# A helical minibinder on a Polyporales glycopeptide

The starting design is an 80-residue minibinder whose two helices, joined by a loop, lie against the strands and loops of its target, a glycopeptide from Polyporales. All structures and effects on binding here are computed, so they are plausible estimates rather than measurements.

Target sequence: MAFMLTAVDADMHTVSFTNNCGYGTPNLVAESGTLLSDGAPLTMNGPLIGAVAFLQTGNCGNDGEDCTTVNITLENGENSFTVNPPYGSSISVKFYNGCDGLGVDCGVSGCSGPQPLGVSSFANCTAPNVDLEITFCD

Starting binder sequence: QKEKEEETLEEMKKNFKIYKKQYKRFLKRYKKKLKKKKKKKGKGSKPSLKYVIKQLKQFKKDFKKFKKAIKEEEEEEEEQ

Here is the predicted structure of the unmutated complex.
Amino acid sequence: MAFMLTAVDADMHTVSFTNNCGYGTPNLVAESGTLLSDGAPLTMNGPLIGAVAFLQTGNCGNDGEDCTTVNITLENGENSFTVNPPYGSSISVKFYNGCDGLGVDCGVSGCSGPQPLGVSSFANCTAPNVDLEITFCD
Amino acid sequence: QKEKEEETLEEMKKNFKIYKKQYKRFLKRYKKKLKKKKKKKGKGSKPSLKYVIKQLKQFKKDFKKFKKAIKEEEEEEEEQ
């Protein structure tokens, strides 16, 4: 049963990081608080619900408190993220392997993104098995 | 009249629902930490009040934008 679901309707997602800042360590933290990545691509076999990504500089909490964060939910049919203040150094968050290039770019002045409603810190995607690319200081 | 003529009222309401769900999930993480008494290691174990207020301010701003856009689209569809 489980094999049929994973073979056809696999719910697999990779979160990848590029850090161009010259400082800091990318972190991906699960909803539970478990560190899932400190820079390496993280492939989840199943949905990734309520994870948070950020650049750890020593001034952030373990869940990105007081730093720019990306709140991530990747599950087939309802993938989404928000980029949450404070804003500062540039960050780009984009879907890949589905909805390619859809995402947001945020910097000191706020975010720009694809939403036609002017809410530029949020994006969503309905594609299956979509991946996410997060670039710090692009 | 709107950018992206393809976005329907139904899509706008769906995006709003997803946005609300995602923000509530995000805020829940930090609200839980605010309730704990933590004066131990690391300043980041507990979010600052300023940080939480900034999150709520951002959510309120975006919430208003979504509601405005949906209301305007509802009025336009009823006029045809």

Residues belong to the binder unless marked as the target's. On helix 1, Ile18, Tyr19 and Gln22 rest on the strands around target Ser80, Thr82 and Phe122, while Arg29 and Lys33 meet an acidic loop bearing target Asp63 and Glu65. Helix 2 runs past target Pro85 and Val119. Each round alters the current lead, which is initially this design.

## Helix 1 and the acidic loops

Problem 1: What follows from combining Lys21Met, Arg25Lys and Tyr30Trp in helix 1 with Gln55Met in helix 2?

Solution: The set is predicted to weaken binding greatly and is dropped. In the lead, Lys21 pairs with target Glu78, Arg25 rests on target Ile49 and Gly50, and Tyr30 and Gln55 hydrogen-bond to the backbone of target Asp63 and Pro85, respectively. Methionine cannot replace such polar links, but the variant has no reliable placement, and no single change can be blamed.

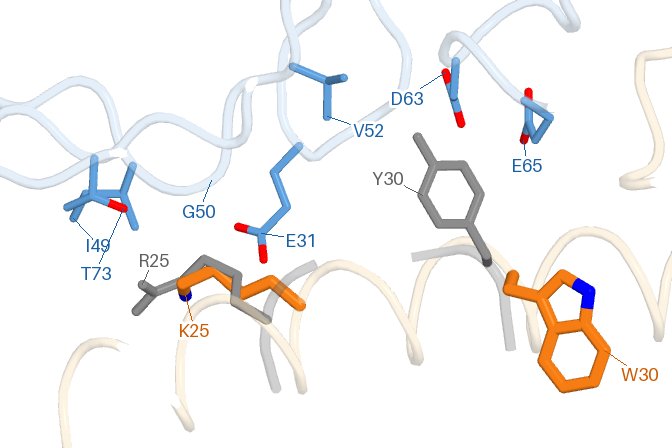
Arg25Lys and Tyr30Trp near target Ile49, Gly50, Asp63 and Glu65, with old side chains gray, new ones orange and target residues blue. Throughout, dashed lines are the polar contacts of just the one model drawn; the text goes by what most predictions agree on, which may be fewer bonds.

Problem 2: How does helix 1 respond to Tyr23Met with Arg29Ile?

Solution: Predicted binding stays about level, so the lead stands. Met23 gives up tyrosine's contacts with target Thr82 and Asn84. Ile29 lies against target Glu31 and Gly50 but lacks arginine's backbone hydrogen bonds and salt bridge to target Asp63. The binder shifts and Arg25 pairs with target Glu75, perhaps compensating.

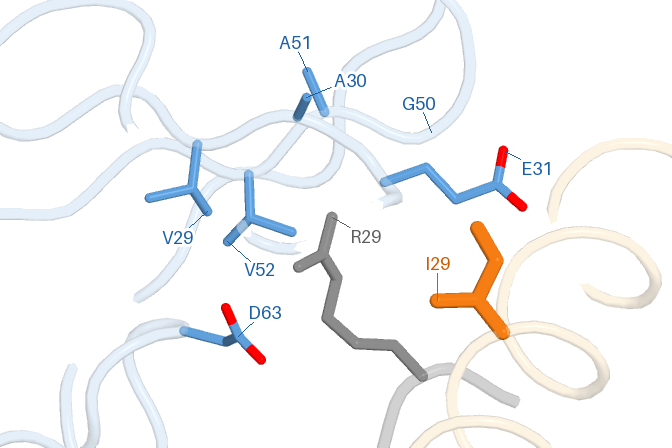
Arg29Ile beside target Ala30, Glu31, Gly50 and Asp63.

Problem 3: What do Glu3Trp and Tyr30Glu do in helix 1?

Solution: They are predicted to weaken binding and are discarded. Position 3 makes no lasting contact either way. Glu30 loses tyrosine's hold on target Asp63 and Glu65, and the binder moves. Repulsion between acids is plausible, though the two changes are not separated.

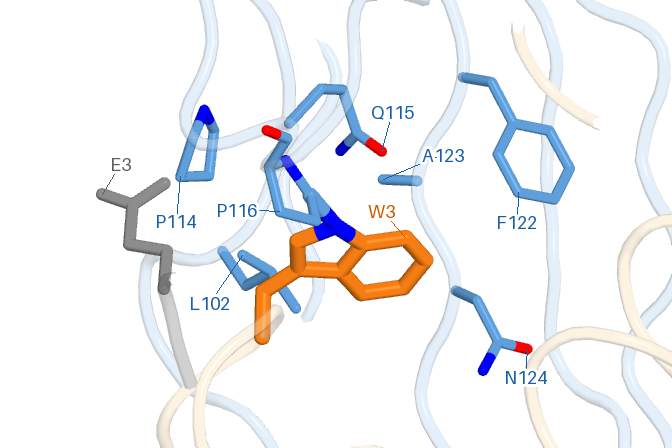
Glu3Trp near target Pro114, Gln115 and Pro116, with the old binder laid onto the new pose.

## Both helices and the proline-bearing loops

Problem 4: What is the effect of Gln58Phe in helix 2?

Solution: This change is predicted to strengthen binding and enters the current lead. Glutamine touches only target Pro85, whereas phenylalanine also reaches target Asn84 and Ser121. The broad ring probably covers this patch more fully. Nearby, Gln55 gains a hydrogen bond to target Asn84.

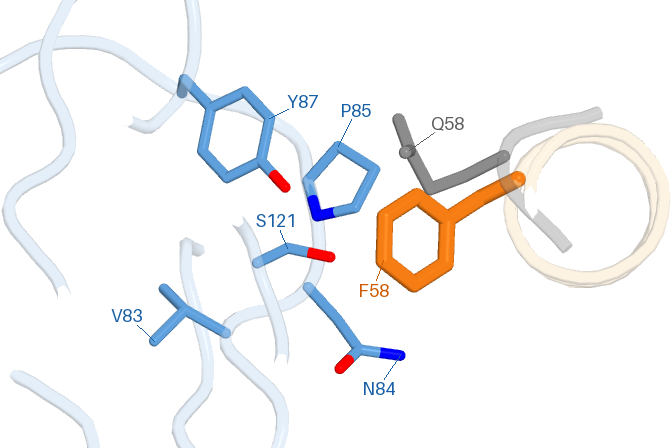
Gln58Phe beside target Asn84, Pro85 and Ser121.

Problem 5: How do Lys33His and Tyr51His, one on each helix, fare?

Solution: Much weaker binding is predicted, and neither is kept. Lys33 forms salt bridges with target Asp63 and Glu65, and Tyr51 lies against target Glu65 and Asp66. Histidine, shorter and mostly uncharged, may serve this acidic loop poorly, although the variant's position is too uncertain to tell.

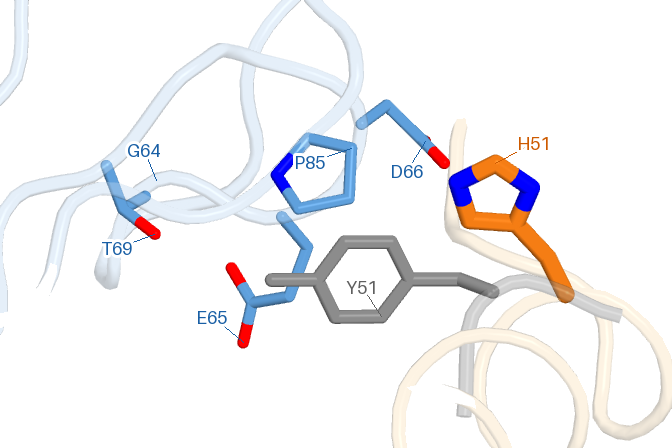
Tyr51His near target Glu65, Asp66 and Pro85.

Problem 6: What happens with Glu7Leu in helix 1 and Asp62Gln in helix 2?

Solution: The pair is predicted to weaken binding sharply and is set aside. Glu7 only grazes target Pro116 and Leu117, while Asp62 touches target Val119 and hydrogen-bonds to target Ser121. Losing the more engaged aspartate may matter more, but no dependable arrangement emerges to show this.

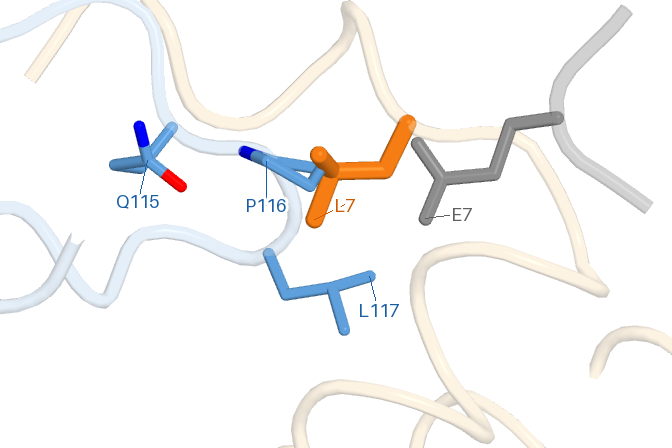
Glu7Leu near target Pro116 and Leu117, with the variant laid onto the earlier design's pose.

Problem 7: What comes of Tyr30Phe in helix 1 with Phe59Lys in helix 2?

Solution: Predicted binding weakens greatly, leaving the lead unchanged. In that lead, Tyr30 has no stable target contact and Phe59 merely brushes target Asn84. These sparse contacts do not explain the loss, and the variant cannot be placed reliably.

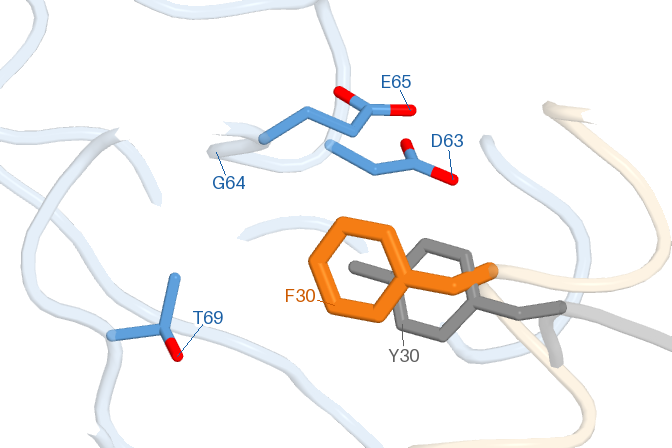
Tyr30Phe near target Asp63, Gly64 and Glu65.

## The strand surface and its rim

Problem 8: How do Arg25Tyr and Lys32Arg in helix 1 affect binding?

Solution: Together they are predicted to strengthen it, and both are carried forward. Arg25 touches target Ile49, while Tyr25 also covers target Gly50 and Thr73. Where Lys32 has no regular partner, Arg32 hydrogen-bonds to the backbone of target Glu31 and Ser32 and pairs with target Asp63. The ring's wider surface, arginine's multiple hydrogen-bond donors, or both may be responsible.

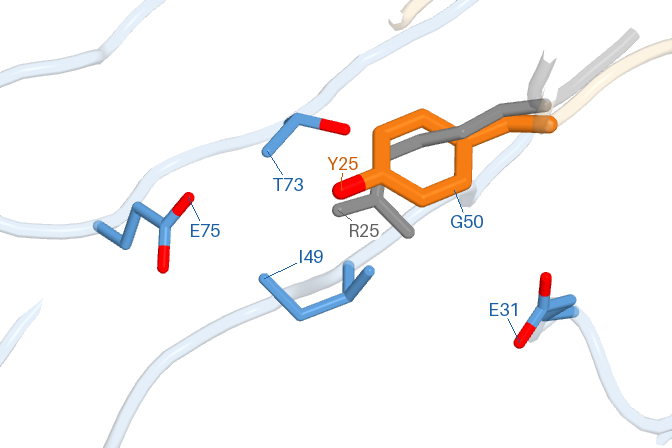
Arg25Tyr beside target Ile49, Gly50 and Thr73.

Problem 9: What results from Asn15Gly and Gln22Leu in helix 1, Lys43Glu in the loop and Phe63Ile in helix 2?

Solution: The combination is predicted to strengthen binding, and all four join the current lead. Leu22 trades glutamine's hydrogen bonds to target Ser80 for packing across target Ile72, Ser80, Phe81, Thr82 and Phe122. Gly15 loses asparagine's hydrogen bond to target Asn124, and positions 43 and 63 stay out of regular contact. Leucine seems suited to this partly nonpolar patch, but its share is not isolated. Elsewhere, Lys17 gains a salt bridge to target Glu78.

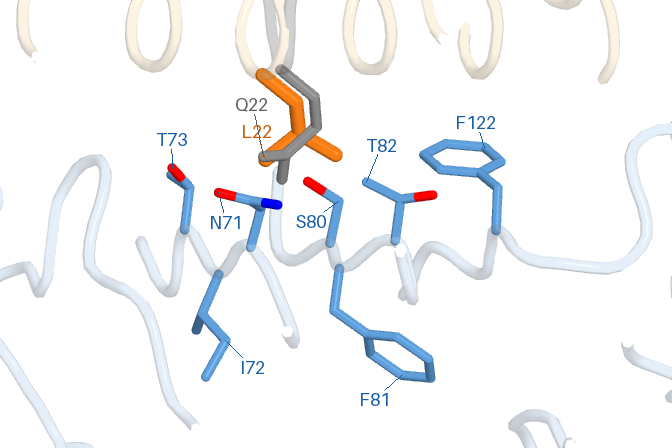
Gln22Leu among target Ile72, Ser80, Phe81, Thr82 and Phe122.

Problem 10: Do Tyr23Phe and Lys28Arg in helix 1 alter binding?

Solution: Little difference is predicted, and neither is adopted. Position 23 has no lasting partner with either ring. Arg28 keeps lysine's contact with target Glu31 and adds a salt bridge, which may be worth little if water competes for both charges.

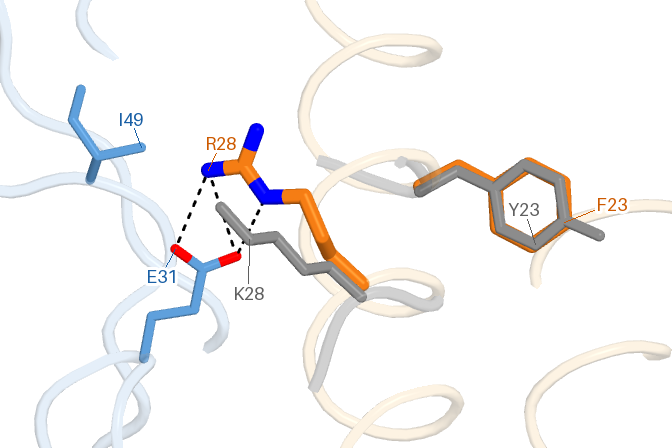
Lys28Arg and Tyr23Phe, shown with target Glu31 and Ile49.

Problem 11: What does Arg29Tyr in helix 1 do alone?

Solution: It is predicted to weaken binding severely, so arginine stays. Arg29 hydrogen-bonds to the backbone of target Val29, Ala30 and Gly50 and pairs with target Asp63. Tyrosine cannot reproduce this network, and the variant finds no trustworthy fit. Since isoleucine is tolerated in round 2, on an earlier lead and alongside another change, the ring's bulk may also matter.

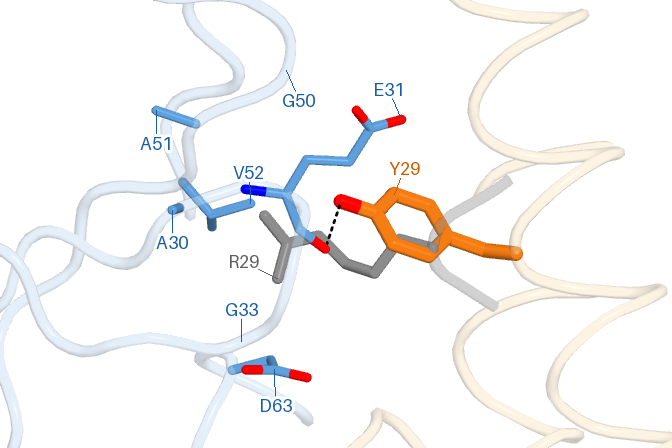
Arg29Tyr near target Ala30, Glu31, Gly50 and Asp63.

## Around target Val119 and Phe122

Problem 12: How does the design fare with Ser48Val in the loop and Asp62Leu in helix 2?

Solution: Binding is predicted to weaken greatly, and both are dropped. Position 48 has no stable contact either way, and Leu62 touches target Val119 as aspartate does. These local contacts explain little, though farther off Lys17 loses target Glu78 and Tyr30 loses its hydrogen bond to target Glu65.

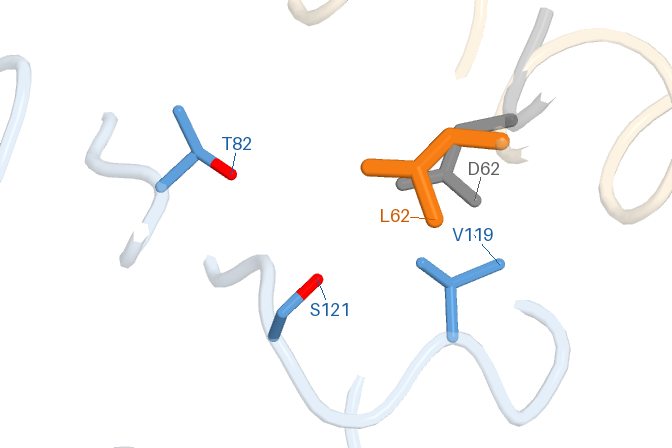
Asp62Leu near target Thr82, Val119 and Ser121.

Problem 13: What if Asp62Leu is paired with Lys17Arg in helix 1?

Solution: Far weaker binding is predicted, so the lead holds. The changes affect Lys17's salt bridge to target Glu78 and Asp62's contact with target Val119, and the new contacts are uncertain. Arginine preserves the charge, so suspicion falls on Leu62, shared with the previous round, without proof.

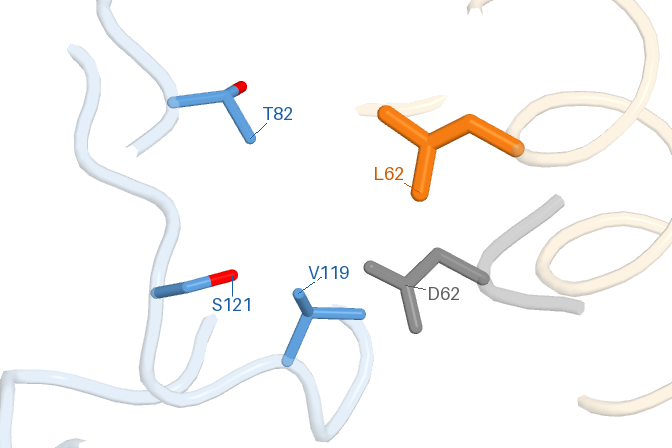
Asp62Leu shown with target Thr82, Val119 and Ser121.

Problem 14: What is the outcome of Ile18Leu in helix 1?

Solution: The change is predicted to weaken binding sharply and is not kept. Ile18 lies against target Glu78, Phe122 and Asn124, whereas Leu18 meets target Thr82 and Phe122. Both Lys17 and Lys21 lose their salt bridges to target Glu78. The two side chains are equal in size, so the different branch point probably reseats the helix.

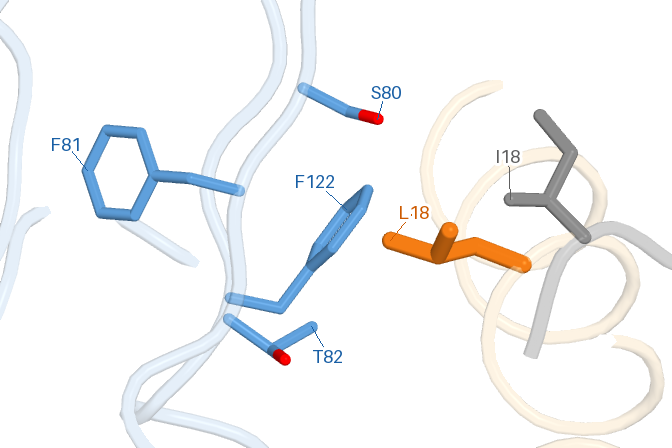
Ile18Leu near target Thr82 and Phe122, with the old binder laid onto the new pose.

## Along the two helices

Problem 15: How does Phe26Tyr in helix 1 affect the design?

Solution: Predicted binding weakens greatly, and phenylalanine remains. Phe26 only skims target Asn71, while Tyr26 presses against it and forms a hydrogen bond. However, Lys17, Lys28 and Arg29 lose contacts with target Glu78, Glu31 and Val29, respectively. Accommodating the hydroxyl may cost more than its bond returns.

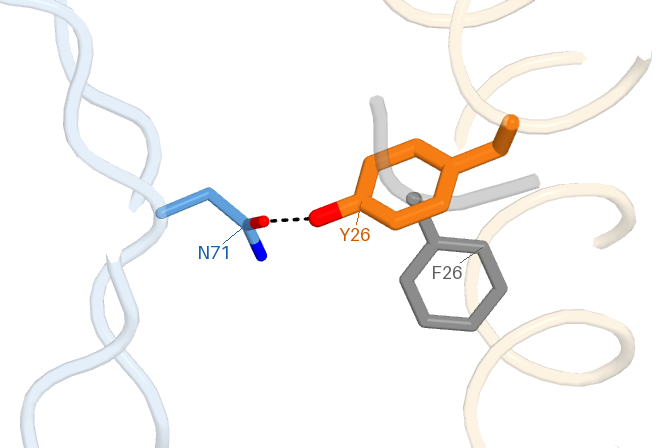
Phe26Tyr beside target Asn71.

Problem 16: What does Gln1Ser at the binder's amino terminus do?

Solution: It is predicted to leave binding essentially unchanged and is not adopted. Neither side chain engages the target, which probably explains the indifference.

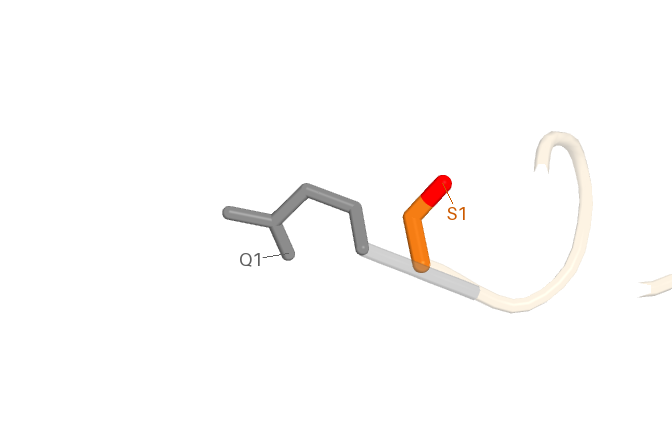
Gln1Ser, with no target residue close enough to be drawn.

Problem 17: What happens when Ile18Leu and Asp62Leu come together?

Solution: They are predicted to weaken binding severely and are discarded. Ile18's seat on target Glu78, Phe122 and Asn124 and Asp62's on target Val119 are both altered, and no credible placement results. Round 14 suggests that Leu18 could suffice to cause the loss.

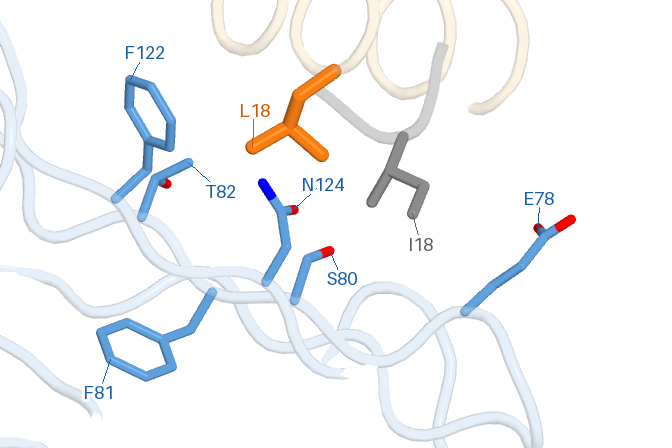
Ile18Leu near target Glu78, Phe122 and Asn124.

Problem 18: How does Lys28Arg in helix 1 fare by itself?

Solution: Predicted binding hardly moves, so lysine stays. Arginine turns a simple contact with target Glu31 into a salt bridge. Tyr25 gains target Thr73, while Leu22 and Arg32 lose packing against target Ile72 and Ser32, respectively, so gains and losses may cancel.

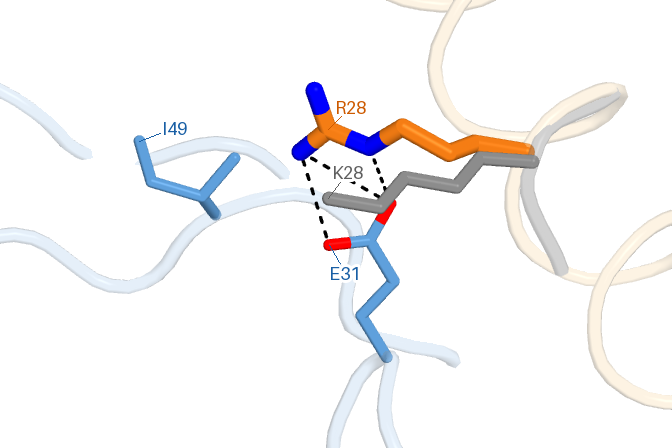
Lys28Arg near target Glu31 and Ile49.

Problem 19: What follows from Asp62Trp in helix 2?

Solution: This change is predicted to weaken binding greatly and is dropped. Asp62 sits against target Val119, while the tryptophan variant has no dependable position. Every design replacing this aspartate, whether with glutamine, leucine or tryptophan, fares poorly, suggesting that its small size or negative charge matters.

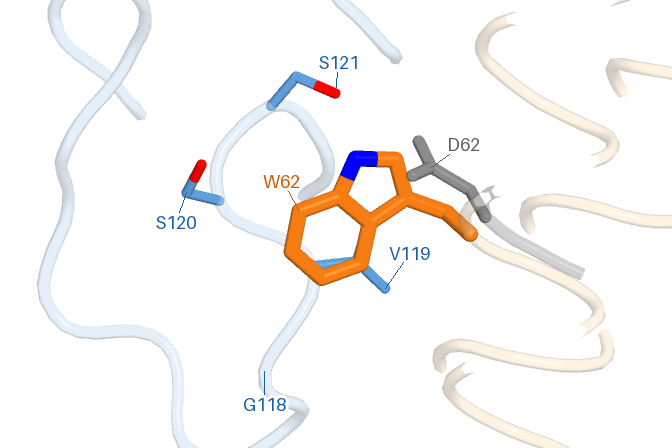
Asp62Trp near target Val119 and Ser121, with the variant laid onto the earlier design's pose.

## The whole interface

The best design is the lead from round 9, predicted to bind far more strongly than the start. It carries Asn15Gly, Gln22Leu, Arg25Tyr, Lys32Arg, Lys43Glu, Gln58Phe and Phe63Ile.

Final binder sequence: QKEKEEETLEEMKKGFKIYKKLYKYFLKRYKRKLKKKKKKKGEGSKPSLKYVIKQLKFFKKDIKKFKKAIKEEEEEEEEQ

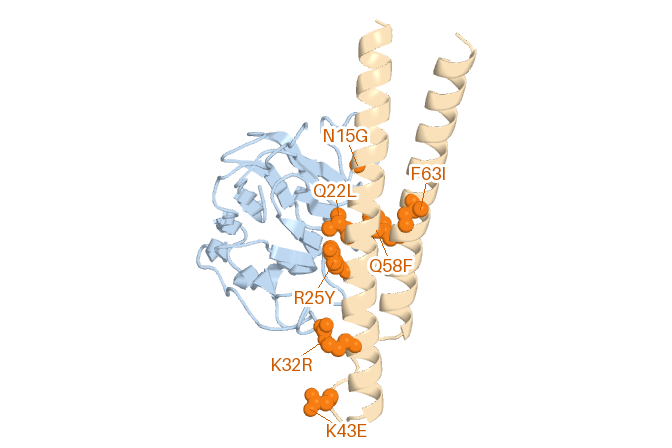
The final complex, with the target pale blue, the binder pale orange and side chains that differ from the start as orange spheres.

The predictions favor well-fitted nonpolar and aromatic side chains in the middle of the interface. The clearest cases are phenylalanine at 58, over target Asn84 and Pro85, and isoleucine at 18, against target Phe122. Leucine at 22 on the strands and tyrosine at 25 over target Ile49 and Gly50 fit this pattern, though each arrives with other changes.

Around them, the predictions favor positive charges: Lys17 and Lys21 for target Glu78, Lys33 for target Asp63 and Glu65, and arginines at 29 and 32 that hydrogen-bond to the target's backbone. An extra salt bridge from position 28 brings no evident gain. They argue against leucine at 18, tyrosine at 26 or 29 and larger neutral replacements for Asp62, and, less certainly, against an acid at 30 facing the target's acidic loop.